A tryptophan at the end of a phenylalanine-rich helix marks this site on a nitroreductase family deazaflavin-dependent oxidoreductase from Cellvibrionales. Several arginines lie beside it, and a three-helix minibinder of 70 residues spans both the aromatic and the charged surface. All structures here are predicted, and every binding outcome is inferred from them, with nothing measured.

Target sequence: MKVSPVQQFIRWFGGSEFGRVFDVFCVRWFAFSPIIWIFTKDDKSGYNNPCILTSLGRKSGLSRSTVLPAFPTGDGKLLVVGSRGGTSRDPHWAHNLRATPNAAMRYKRKNYNVKTRLLEGAERDEKFALCCRHAPVYKQYQEWANQYPRILPVFEIEGAAGETFS

Starting binder: MSDEDAKKFLKDLYKKLSDFLADVKATGGKRAFEYGKQDDGLSVEETLAEIRFAAMFKAIAKKILEAADQ

Mutations are always in the binder. Each step is made on the reference, the best design so far, and compared with it.

## Step 1: L42Y

L42Y leaves predicted binding about the same. The loop leucine only grazes target Arg28, and although tyrosine settles against it, the fuller contact brings no clear gain. The start remains the reference.

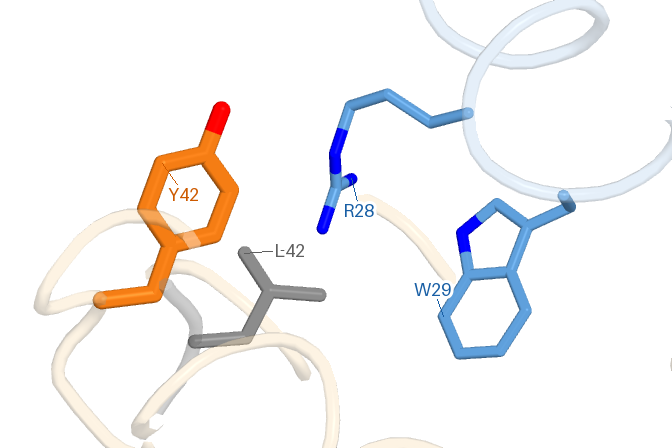
L42Y beside target Arg28 and Trp29, with the old side chain gray, the new one orange and target residues blue. Dashes in these pictures mark polar contacts in a single prediction; the text follows the consensus of the predictions, so the two can differ.

## Step 2: F57L

F57L is predicted to impair binding. In helix 3, binder Phe57 rests against target Phe18 and Phe22, whereas the leucine variant cannot be placed reliably. This aromatic patch may prefer the reach and broad face of phenylalanine.

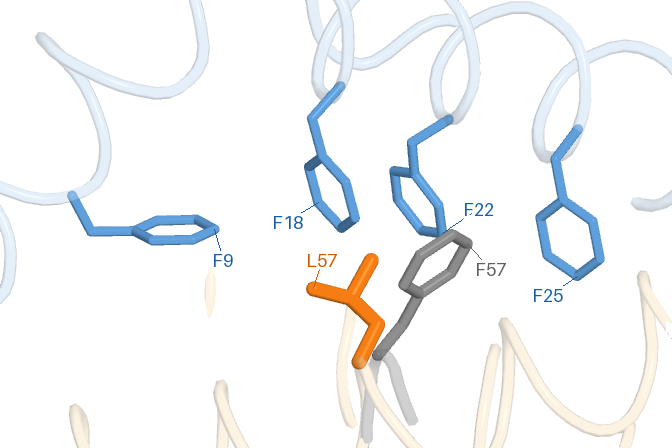
F57L among target Phe9, Phe18, Phe22 and Phe25.

## Step 3: A32L and F57I

The calculation disfavors A32L with F57I. Binder Ala32 touches target Trp29 in the reference, and isoleucine removes the ring lying against target Phe18 and Phe22. With no dependable pose, this step alone cannot separate the two effects.

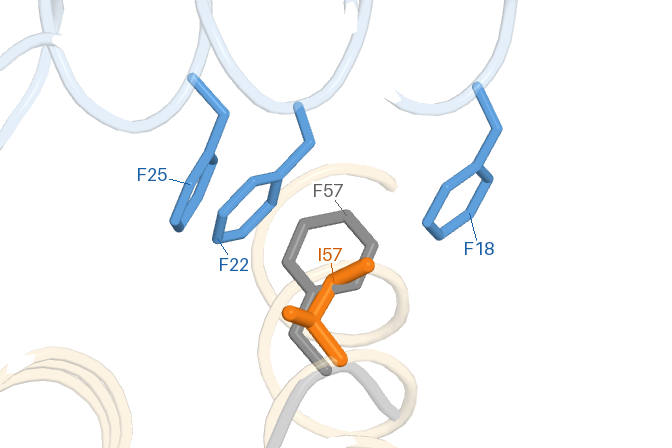
F57I near target Phe18, Phe22 and Phe25.

## Step 4: L17W and Y35F

L17W with Y35F is inferior by the score. Binder Leu17 meets target Phe22, Phe25 and Phe30, while binder Tyr35 hydrogen-bonds to target Arg106 and Arg109. The variant's placement is uncertain, so crowding by tryptophan and loss of the hydroxyl are both possible causes.

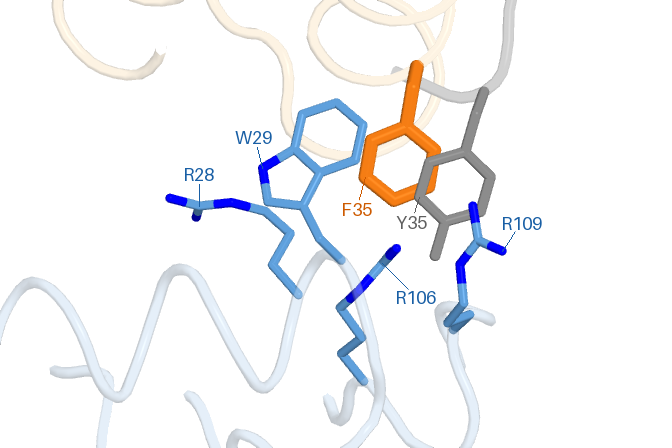
Y35F beside target Arg28, Trp29, Arg106 and Arg109.

## Step 5: A32L

A32L alone is neutral by the score. Either side chain on helix 2 touches target Trp29, which points to F57I as the likelier liability in step 3.

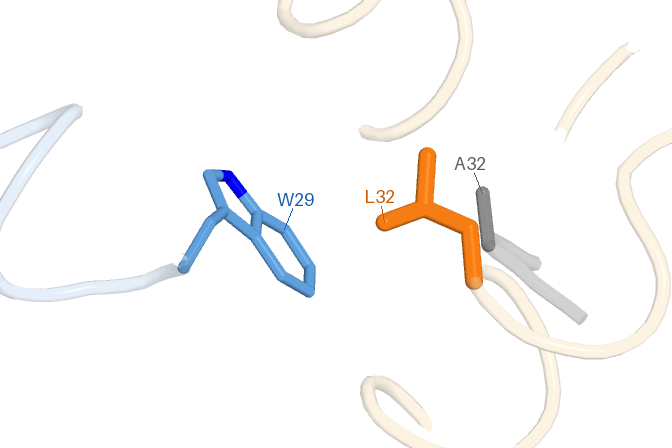
A32L next to target Trp29.

## Step 6: L13F and F57Y

Together, L13F and F57Y are predicted to diminish binding. Both original residues contact target Phe22, and the variant has no convincing pose. Extra bulk or a hydroxyl in this oily patch could be responsible.

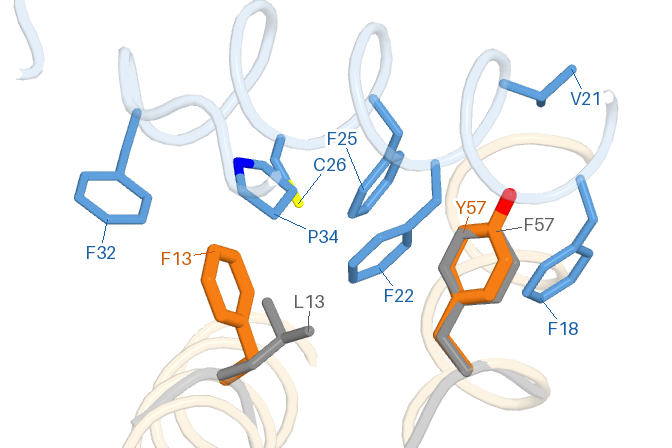
F57Y and L13F with target residues including Phe18, Phe22, Phe25 and Phe32.

## Step 7: F53V and I64V

F53V with I64V is predicted to improve binding and becomes the reference. Binder Phe53 has no consistent partner, but valine there reaches target Phe22, while binder Val64 retains target Val6 and Phe9. Binder Leu13 also picks up target Phe32, and binder Ile60 gains target Phe9. Smaller side chains may let helix 3 seat better, though neither mutation can be credited alone.

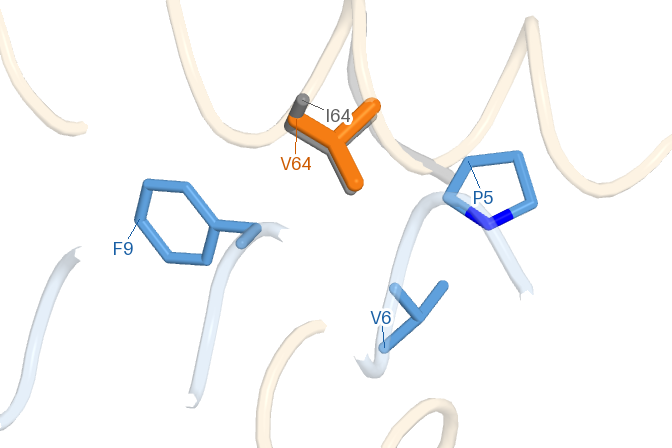
I64V beside target Pro5, Val6 and Phe9.

## Step 8: D3Q and E50R

D3Q with E50R is strongly disfavored by the calculation. In the reference, binder Asp3 hydrogen-bonds to target Ser4, and binder Glu50 forms a salt bridge with target Arg28. No trustworthy pose emerges; repulsion between two arginines is plausible, but D3Q may contribute.

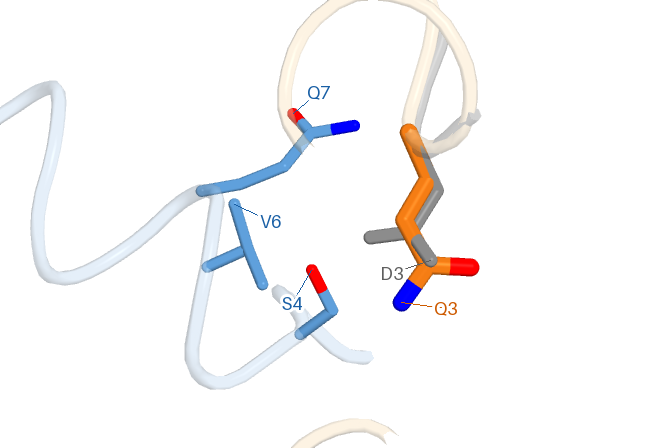
D3Q near target Ser4, Val6 and Gln7, with the variant laid onto the earlier design's pose.

## Step 9: K16Y and D40Y

Combining K16Y and D40Y is predicted to impair binding. Position 16 keeps its contact with target Phe30. Binder Tyr40 still lies against target Arg28 and Arg106 and hydrogen-bonds to the latter, but lacks the aspartate's salt bridges to both and its hydrogen bond to target Asn111. The ring may compensate poorly for those losses, although K16Y is not cleared.

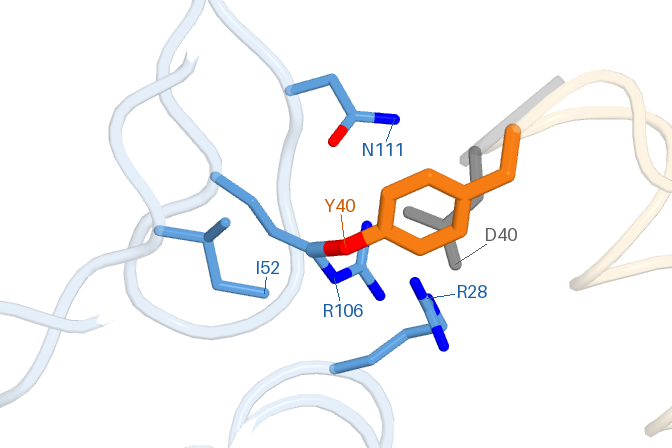
D40Y among target Arg28, Ile52, Arg106 and Asn111.

## Step 10: L10N and K16H

L10N with K16H is far inferior by the score. On helix 1, Leu10 covers target Phe9 and Lys16 lies against target Phe30. The variant cannot be positioned with confidence, perhaps because both replacements offer those rings less aliphatic surface.

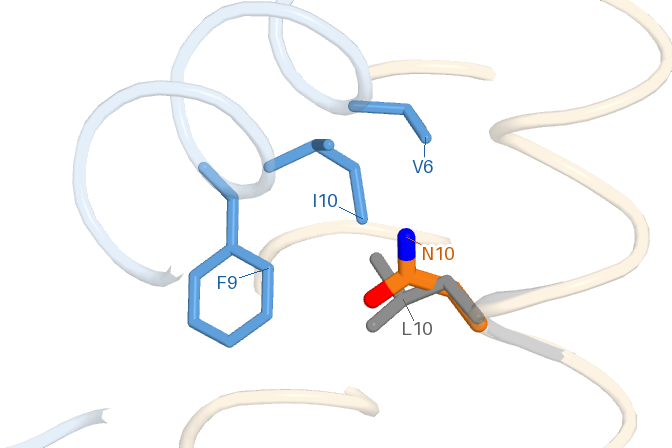
L10N near target Val6, Phe9 and Ile10.

## Step 11: F9D and V64T

F9D with V64T is predicted to diminish binding sharply. Binder Phe9 nestles among target Ile10, Phe32, Pro34 and Trp37, and binder Val64 meets target Val6 and Phe9. No reliable pose remains. Burying a carboxylate or a hydroxyl in such nonpolar surroundings would probably cost hydration with little in return.

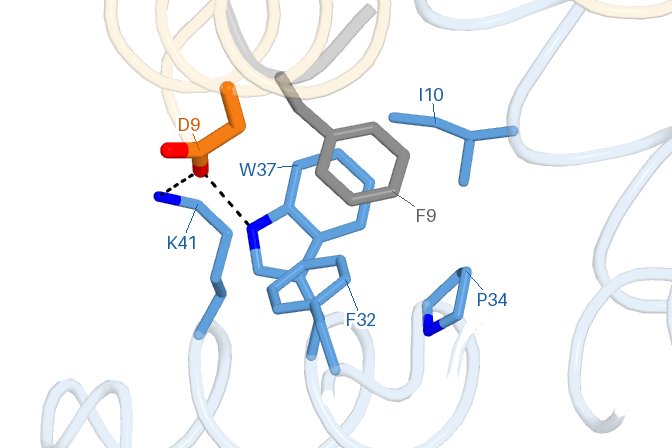
F9D among target Ile10, Phe32, Pro34, Trp37 and Lys41.

## Step 12: L10E and D39H

L10E with D39H is disfavored by the calculation. Binder Glu10 still touches target Phe9, and binder His39 adds a hydrogen bond to the backbone of target Arg109. Some packing is gained elsewhere, but binder Leu13 loses target Phe32 and Pro34, and binder Leu17 loses target Phe25. A charge on its hydrophobic face may unsettle helix 1.

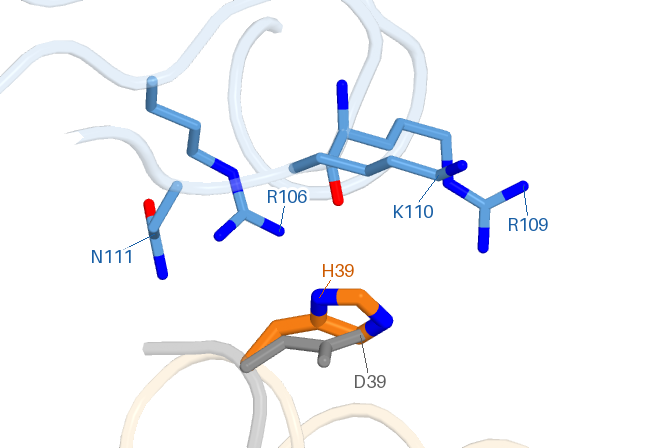
D39H beside target Arg106, Arg109, Lys110 and Asn111.

## Step 13: I60L and V64M

I60L with V64M is predicted to impair binding severely. Binder Ile60 and Val64 together cover target Val6, Phe9 and Phe18, while the variant's arrangement is unresolved. Both replacements are hydrophobic, so the problem is probably shape, with two beta-branched side chains lost at once.

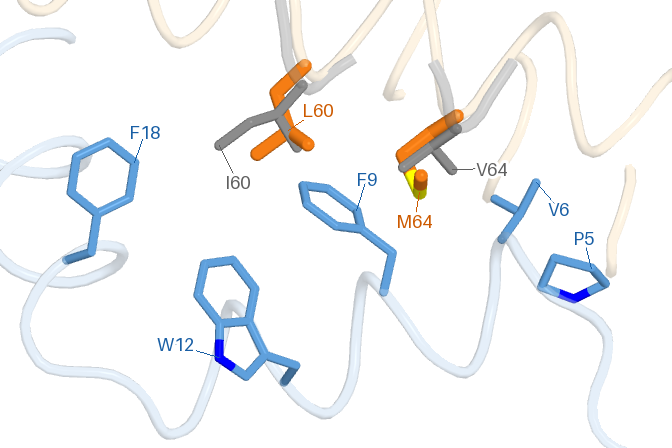
V64M and I60L near target Pro5, Val6, Phe9, Trp12 and Phe18.

## Step 14: L17V

L17V is predicted to boost binding greatly and is carried forward. The shorter side chain on helix 1 keeps target Phe22 and releases target Phe25. Binder Val53 gains target Val21, while the binder's N-terminal end loses some packing. The helices may sit more comfortably, but the contacts do not explain so large a gain.

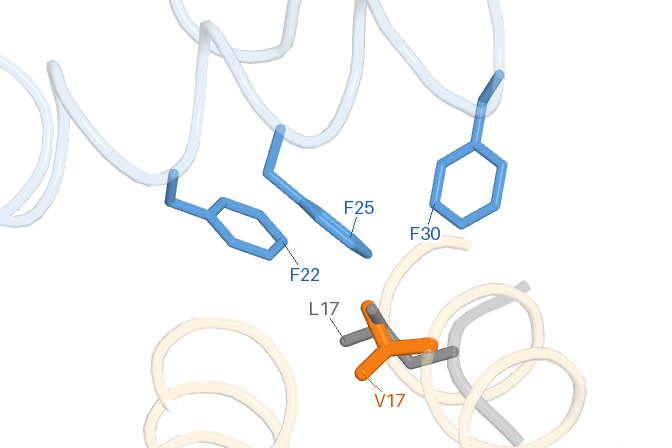
L17V beside target Phe22, Phe25 and Phe30.

## Step 15: D39S and V53L

D39S with V53L is superior by the score and becomes the reference. Binder Ser39 preserves a backbone hydrogen bond to target Asn111. Binder Leu53 keeps target Val21 and Phe22 and extends to Phe18 and Phe25. Leucine seems to fill this patch better than valine or the original phenylalanine, though serine may share the credit.

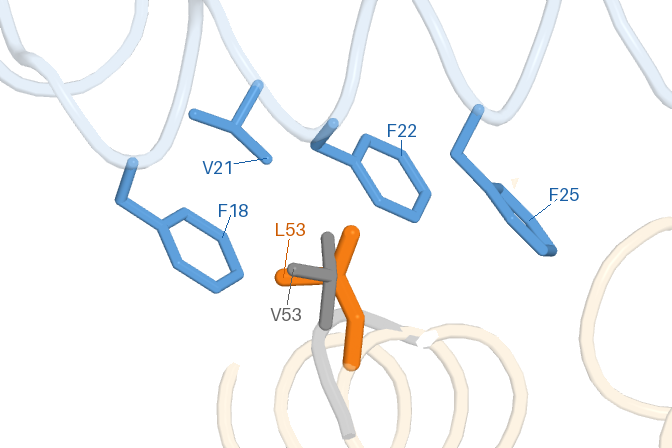
V53L among target Phe18, Val21, Phe22 and Phe25.

## Step 16: F57M and A67V

F57M with A67V makes little difference to predicted binding, so the reference stands. Methionine retains target Phe9, Phe18 and Phe22 but loses Phe13, and position 67 stays on target Pro5. In this background, a long, flexible side chain can apparently stand in for the ring.

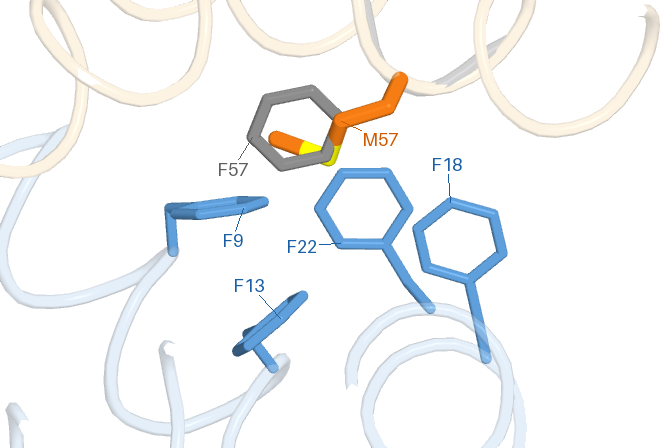
F57M among target Phe9, Phe13, Phe18 and Phe22.

## Step 17: M1G and E50N

M1G with E50N is about level with the reference by the score and is not kept. Glycine gives up contacts with target Gln7, Ile10, Trp37 and Lys41. Asparagine stays on target Phe25 without the salt bridge to Arg28 or the hydrogen bond to Trp29. These interactions look dispensable, so a lost salt bridge alone is unlikely to explain step 8.

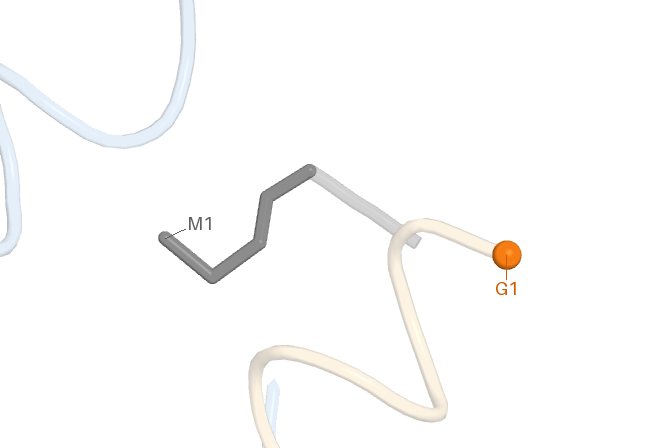
M1G with the old binder laid onto the new pose and no target residue close enough to draw.

## Step 18: Y35Q and D40I

Y35Q with D40I is favored by the calculation and becomes the reference. Glutamine keeps target Trp29 but drops the tyrosine's hydrogen bonds. Isoleucine gives up the salt bridges and lies against target Arg28, Trp29 and Arg106, its backbone bonding to Asn111. Meanwhile, binder Ser39 gains hydrogen bonds to target Arg106 and the backbone of Arg109. Helix 2 appears to redistribute the work, with isoleucine covering nonpolar surface and serine supplying polar contacts.

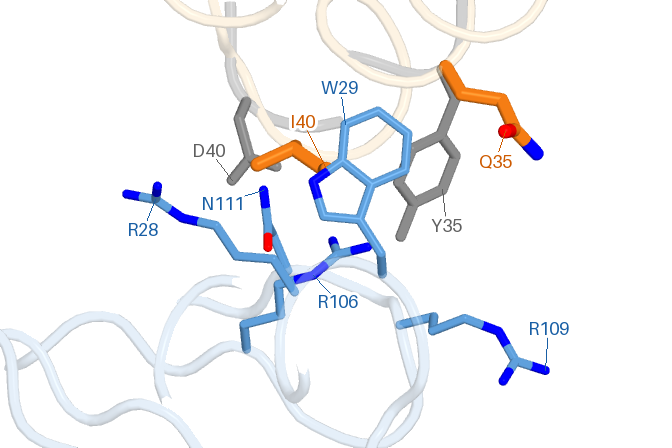
D40I and Y35Q beside target Arg28, Trp29, Arg106, Arg109 and Asn111.

## Step 19: D3E and A32L

With D3E and A32L, predicted binding is essentially unchanged. The longer side chains simply reproduce the hydrogen bond to target Ser4 and the contact with target Trp29, and neither is retained.

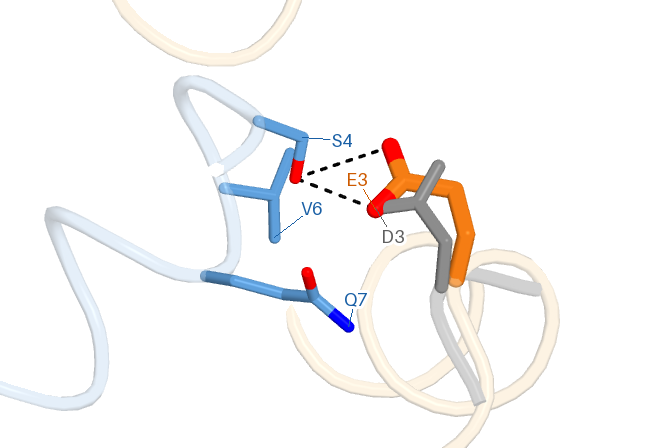
D3E near target Ser4, Val6 and Gln7.

## What the predictions favor

The best design is that of step 18, far superior to the start by the score and with a confidently modelled interface. It carries L17V, Y35Q, D39S, D40I, F53L and I64V.

Final binder: MSDEDAKKFLKDLYKKVSDFLADVKATGGKRAFEQGKQSIGLSVEETLAEIRLAAMFKAIAKKVLEAADQ

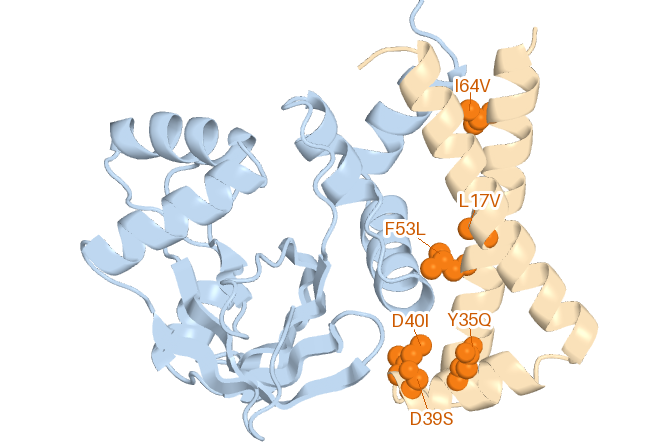
The final complex, with the target pale blue, the binder pale orange and side chains that differ from the start as orange spheres.

The predictions favor a closely fitted hydrophobic face over the target's aromatic helices, carried by binder positions 9, 10, 13, 17 and 20 on helix 1 and 53, 57, 60 and 64 on helix 3. The clearest single preferences are valine over leucine at 17 and phenylalanine over leucine at 57. Paired mutations support phenylalanine at 9, leucine at 10 and 53, isoleucine at 60 and valine at 64, and suggest that methionine is tolerated at 57.

Around target Trp29 and the arginines, the favored binder combination is Gln35, a hydrogen-bonding Ser39 and an aliphatic Ile40, and salt bridges appear optional. Extra bulk at binder positions 32 and 42 earns nothing. The changes to avoid, all inferred from paired mutations, are polar or charged groups in the hydrophobic face, large rings at 13 or 17, and a positive charge at 50 facing target Arg28.